Side-chain substitutions in a minibinder against a bacterial helix-turn-helix protein

The target is a bacterial helix-turn-helix protein, or a domain of one: MVQRTRFAIGGMGRAGKALKQALETYRISQNKLAVALSVDRSIVFRWFHEQTDPSGEAIVEIVQALKGIEPAAAKKFVELYLGELVEEQE

The starting binder is: SPMSLEETYAEIRRLIEEARRDLAAARGAPSVDEAAEHLKSAMEKALRISELLYYAIDNGAEGPELERLQRLQSEIYRDIKEQLLEIEASQ

In silico complex, binder last:
Amino acid sequence: MVQRTRFAIGGMGRAGKALKQALETYRISQNKLAVALSVDRSIVFRWFHEQTDPSGEAIVEIVQALKGIEPAAAKKFVELYLGELVEEQE
Amino acid sequence: SPMSLEETYAEIRRLIEEARRDLAAARGAPSVDEAAEHLKSAMEKALRISELLYYAIDNGAEGPELERLQRLQSEIYRDIKEQLLEIEASQ
Repeated sequence: MVQRTRFAIGGMGRAGKALKQALETYRISQNKLAVALSVDRSIVFRWFHEQTDPSGEAIVEIVQALKGIEPAAAKKFVELYLGELVEEQE
Repeated sequence: SPMSLEETYAEIRRLIEEARRDLAAARGAPSVDEAAEHLKSAMEKALRISELLYYAIDNGAEGPELERLQRLQSEIYRDIKEQLLEIEASQ
């Protein structure tokens, strides 16, 4: 039987939390990520502070941008966010 | 307007089929940029499937069909994760 853990998918900022950890661990500034993504710094700020969560399209773009800055950060972000989602069974 | 459980399950099944097609297209894509476009589409669908599963569970869904759909959803996330890691590791 697959584990039935309650993960609140409606919880804003799940991807933002993974992003925050990746950026902090590899000392990547929010501005550097915003430049790589060609988005306003305020968008990355809102993700980082869990005020809005990235869309699925943005998730893929974040991975590509992080790979260009620091591949280990891209890997960390994927493992944190998608590893958690794979374990979600609700 | 609220969806019935049967309608919810039907929509989840449809999205699973579409996400699987996206994932196959990503693996067959001739470039990283084209693979990423398909992965973006797959990820959007995977997130929608999660929302619908959450909705079903919150409204009392349980049993073998729910468990089957949860396993299929986990497989989709696993494939997205694997493909993103392959892109991260490439050149």

Every structure and binding outcome below is a computational prediction, not a measurement.

Q: What is your verdict on D33A/A36L in the starting binder: a help, a hindrance, or neither?

A: A large hindrance, by prediction. Binder Asp33 has no steady target contact, and Ala36 only grazes target Val60 and Gln64. The variant cannot be placed reliably on the target. Leucine may crowd that spot, but this round does not separate the two substitutions.

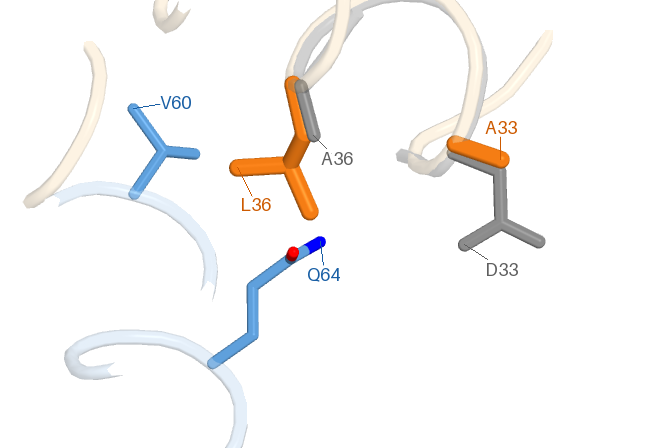
D33A/A36L is laid onto the earlier pose, with old side chains gray, new ones orange, and target Val60 and Gln64 blue. The close-ups each come from a single predicted structure, whose polar contacts are dashed; the text goes by what most predictions agree on, which may be fewer bonds.

Q: Evaluate Y77M/L85E: better binder, worse binder, or equivalent?

A: A far worse binder is predicted. Binder Tyr77 rests on target Leu85, while the binder's own Leu85 lies against target Lys75 and Val78. With both replaced, no convincing complex forms, so the start remains the best design so far.

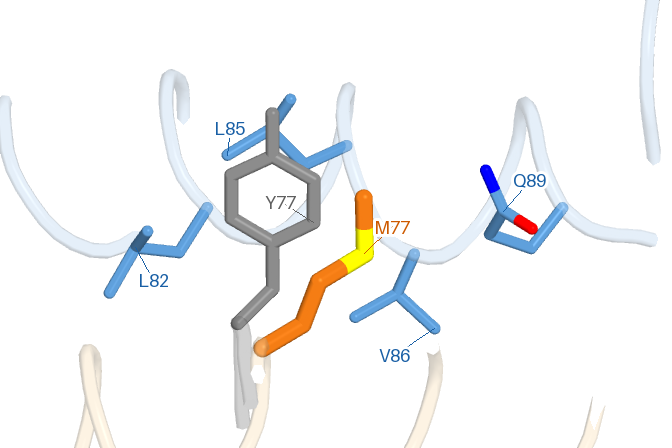
Y77M is shown with target Leu82, Leu85, Val86 and Gln89.

Q: What happens to binding with Y77M alone?

A: It is predicted to go up, and Y77M is carried forward. Methionine keeps the contact with target Leu85, and binder Leu84 gains target Val60 and Val78, perhaps because a slimmer side chain lets the helix settle. This implicates L85E in the previous round, where it probably puts a charge against nonpolar surface.

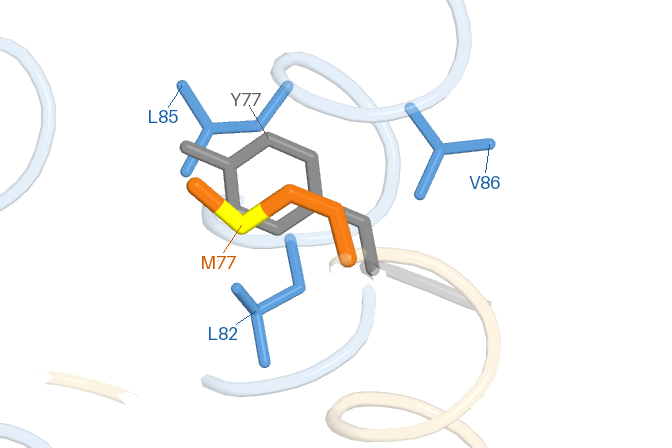
Y77M appears beside target Leu82, Leu85 and Val86.

Q: Rate E44L/L53F as a modification to the best design so far.

A: Very harmful in the model, which finds no dependable binding arrangement. Binder Glu44 hydrogen-bonds to the backbone of target Gly56 and Glu57, something a leucine side chain cannot do. Binder Leu53 has no steady target contact, although phenylalanine's bulk could also contribute.

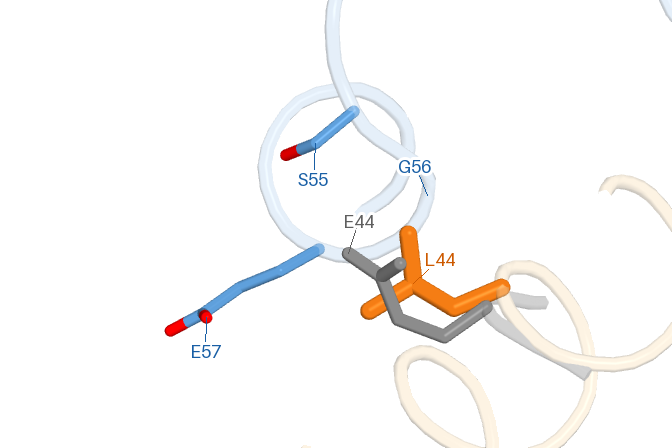
E44L is laid onto the earlier pose near target Ser55, Gly56 and Glu57.

Q: Is M43F a help, a hindrance, or neither?

A: A large predicted hindrance. Binder Met43 fits against target Gly56, Tyr81 and Leu82. Phenylalanine meets target Ile59, Val78, Tyr81 and Leu82, but the binder sits differently. The original fit seems to need a flexible chain more than a rigid ring.

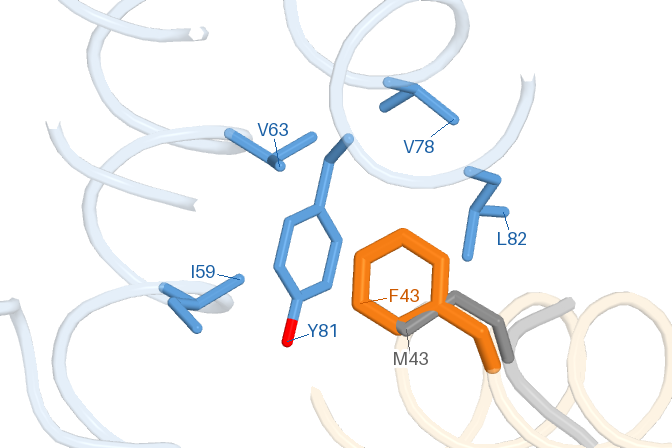
M43F is shown among target Ile59, Val63, Val78, Tyr81 and Leu82.

Q: Does Y54D make a better, worse or equivalent binder?

A: A worse binder, as computed. Binder Tyr54 leans on target Arg6, whereas aspartate forms a salt bridge with target Lys67 in an altered pose. The new charge pair apparently does not repay the loss of the ring.

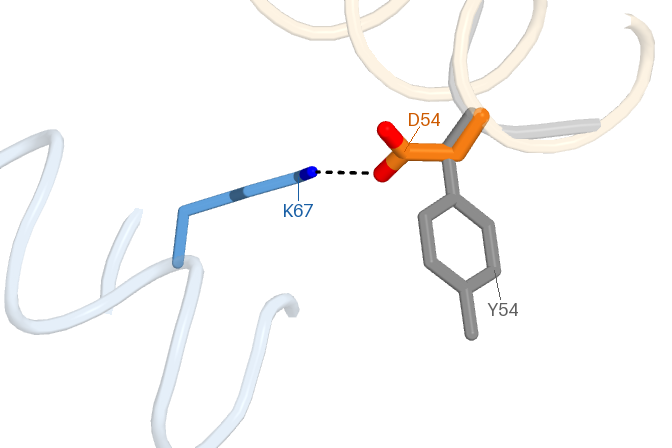
Y54D is shown with target Lys67.

Q: What happens to binding in the E44S/L53G variant?

A: It is expected to rise, and both substitutions join Y77M in the best design so far. Binder Ser44 keeps a hydrogen bond to the backbone of target Glu57 without placing a like charge beside it. Binder Gly53 just brushes target Phe7, while binder Ile49 and Leu66 now reach that ring and Leu47 gains target Ile9. Binder Met43 and Lys81 lose contact with target Leu82 and Gly83, respectively. Less repulsion, more room for the target's loop, or both could explain the gain.

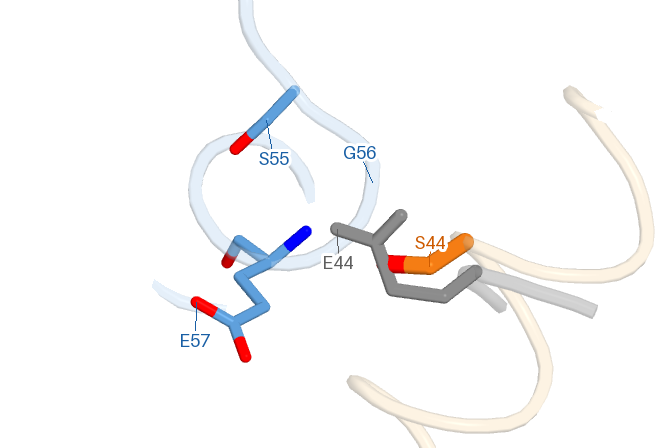
E44S appears beside target Ser55, Gly56 and Glu57.

Q: Rate Q70A for its effect on binding.

A: Neutral by prediction, and it is not kept. Binder Gln70, in the third helix, touches target Arg6 and Phe7, and alanine retains only Phe7. New contacts from binder Glu67 to target Thr5 and binder Leu69 to target Phe7 may compensate.

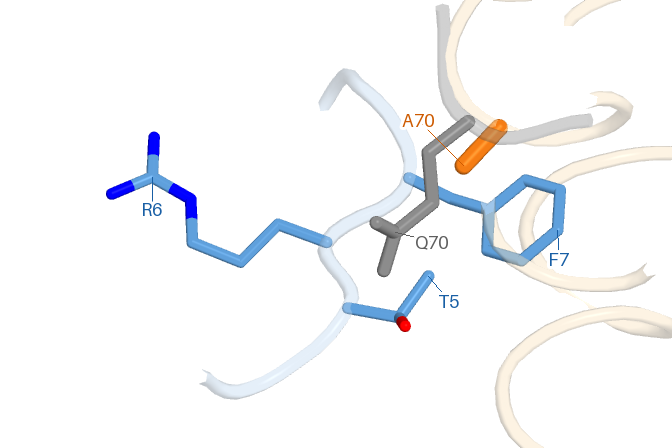
Q70A is shown with target Thr5, Arg6 and Phe7.

Q: What is your verdict on G53V/Q70A: a help, a hindrance, or neither?

A: A severe hindrance in the prediction, with no reliable pose. Both binder positions previously border target Phe7. Since Q70A alone is neutral, valine is the likelier cause. Earlier designs accommodate leucine at 53, so valine's branching next to the helix backbone may matter more than size.

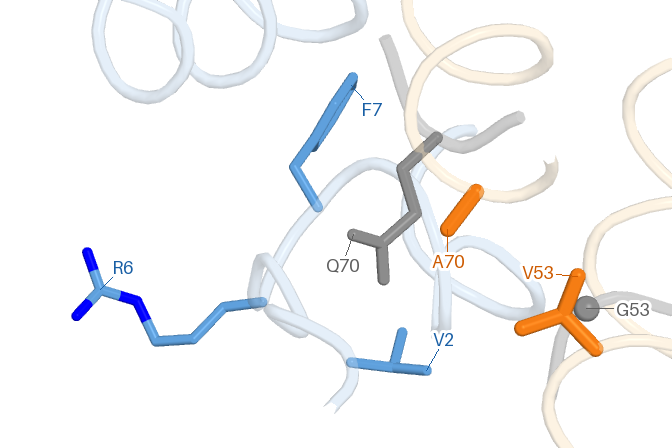
G53V/Q70A is shown with target Val2, Arg6 and Phe7.

Q: Evaluate L69I: better, worse, or equivalent?

A: Equivalent, as modelled. Binder Leu69 skims target Phe7 and isoleucine meets it more fully, but the closer contact brings no clear benefit.

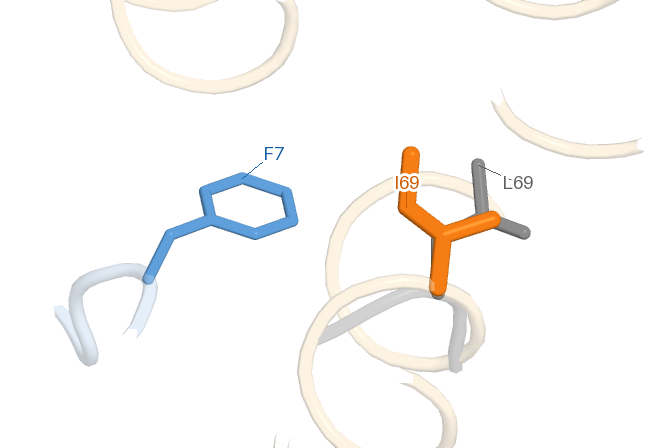
L69I appears beside target Phe7.

Q: What happens to binding with D58L?

A: It is predicted to fall sharply. Neither side chain at binder position 58 contacts the target steadily. Elsewhere, binder Leu47 loses target Ile9, binder Tyr54 loses target Phe7, and binder Lys81 regains target Gly83. These indirect shifts do not clearly explain so large a drop.

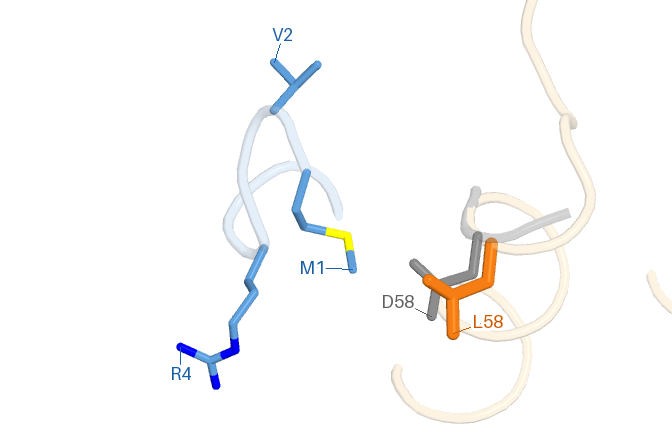
D58L is shown with target Met1, Val2 and Arg4.

Q: Rate Q70G/Q73H as a modification.

A: Neutral, according to the model. Glycine gives up most of binder Gln70's contact with target Arg6 and Phe7. Binder His73 keeps glutamine's contacts with target Phe7 and Ala8 and adds a hydrogen bond to the latter's backbone. Loss and gain may cancel.

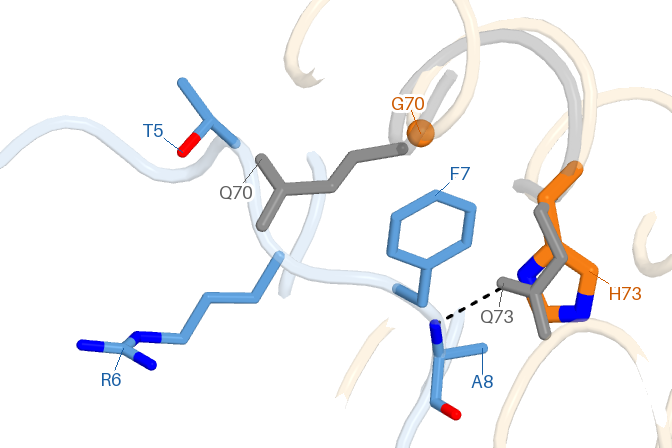
Q70G/Q73H is shown with target Thr5, Arg6, Phe7 and Ala8.

Q: Is L69P a help, a hindrance, or neither?

A: Neither, by prediction. Proline lies closer against target Phe7 than binder Leu69 does, while binder Ile57 loses that ring. Proline usually strains a helix, so this tolerance deserves caution.

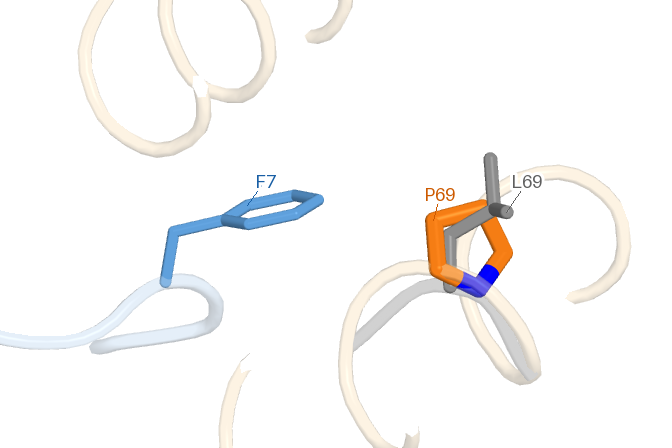
L69P appears beside target Phe7.

Q: Evaluate S50M/Q73M: better binder, worse binder, or equivalent?

A: Equivalent, as computed. Binder position 50 trades target Phe7 for Ala8 and Met12, and position 73 keeps target Phe7 and Ala8. Binder Leu47 and Met77 also reach target Met12, but contacts lost elsewhere along the target's loop may offset this.

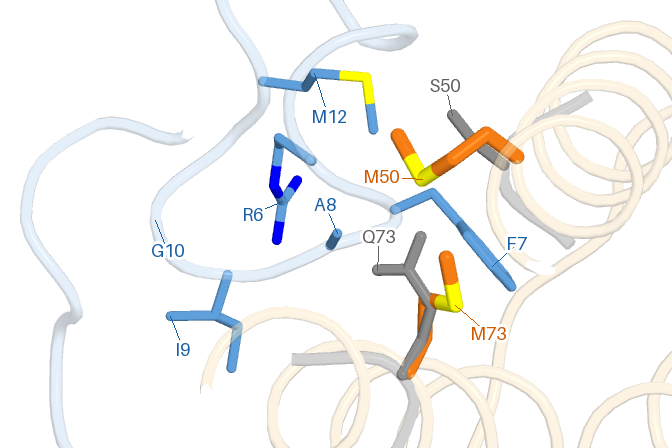
S50M/Q73M is shown with target residues including Phe7, Ala8, Ile9 and Met12.

Q: What happens to binding in the Y54F/Q70A variant?

A: It is expected to stay put. Binder Phe54 loses tyrosine's hydrogen bond to the backbone of target Thr5 but still covers target Phe7 and Gly10. Binder Ala70 here retains target Arg6 and Phe7. Taken with Y54D, this suggests the ring matters more than its hydroxyl.

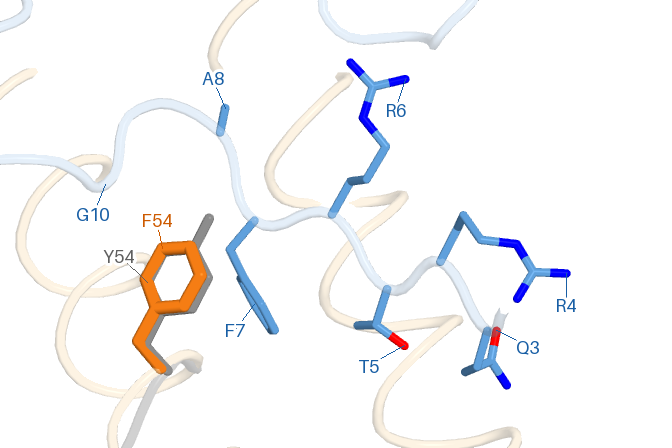
Y54F is shown with target residues including Thr5, Arg6, Phe7 and Gly10.

Q: Rate M77L for its effect on binding.

A: Neutral in the prediction. Binder Met77 nestles against target Ala8, Ile9 and Leu85, whereas leucine only brushes target Ala8, Leu82 and Val86. Gains elsewhere, including a salt bridge from binder Arg78 to target Glu90, may make up the difference.

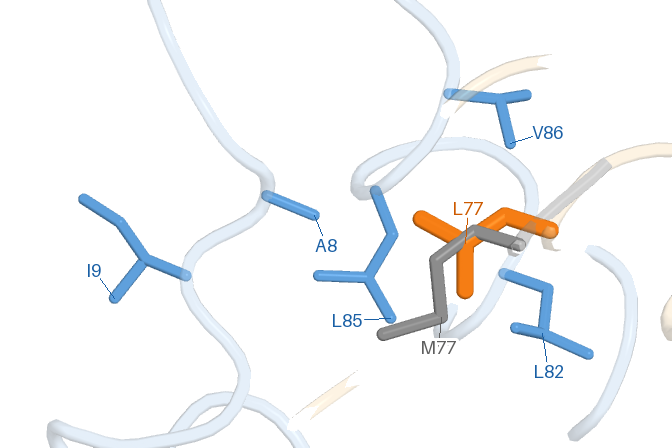
M77L appears among target Ala8, Ile9, Leu82, Leu85 and Val86.

Q: What is your verdict on Q73K/R78E: a help, a hindrance, or neither?

A: A large predicted hindrance. Binder Gln73 lies on target Phe7 and Ala8, and binder Arg78 lightly touches target Val86 and Gln89. The variant docks differently, with its Lys73 near target Glu57 and Glu61 and its Glu78 hydrogen-bonded to the backbone of target Gly56. The new charges may favor this rearrangement, but neither substitution is tested alone.

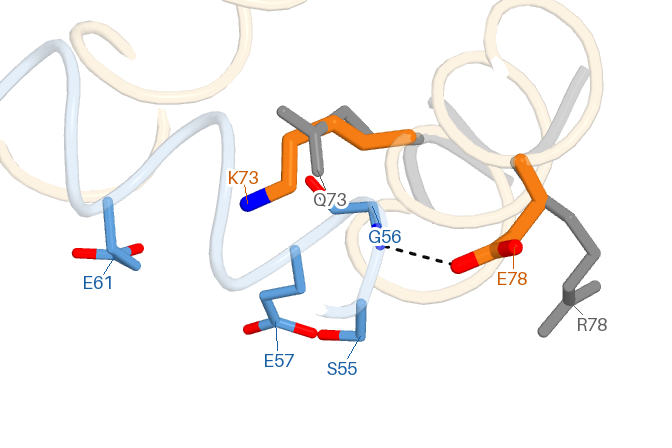
Q73K/R78E is shown with target Ser55, Gly56, Glu57 and Glu61.

The best design overall carries E44S/L53G/Y77M and is predicted to bind far better than the start: SPMSLEETYAEIRRLIEEARRDLAAARGAPSVDEAAEHLKSAMSKALRISELGYYAIDNGAEGPELERLQRLQSEIMRDIKEQLLEIEASQ

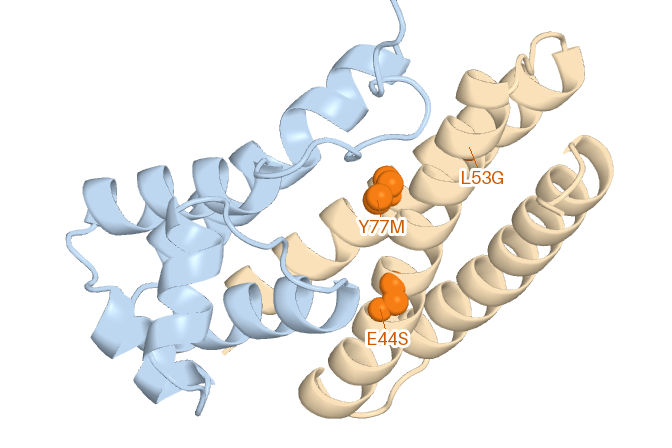
The final complex has the target in pale blue, the binder in pale orange, and the side chains that differ from the start as orange spheres.

The predictions favor a binder whose second and third helices cover two target surfaces. Against the target's helices, they favor nonpolar, nonaromatic side chains: binder Met43, Leu84 and Leu85, with methionine or leucine at 77. Around these, binder Lys40 and Lys81 form salt bridges with target Glu61 and Glu79, and binder Ile87 and Ser90 hydrogen-bond to target Lys67, though no round tests these polar links or binder Leu84.

Around the target's Phe7 loop, they favor an aromatic ring at binder position 54. Glycine at 53 does best in partnership with a small, uncharged hydrogen-bonding residue at 44, beside target Glu57. Binder positions 50, 69, 70 and 73 accept some variety without gain.

The predictions argue against phenylalanine at binder position 43, aspartate at 54 and leucine at 58, and probably valine at 53 and glutamate at 85. They also disfavor D33A/A36L, E44L/L53F and Q73K/R78E, each judged only as a pair.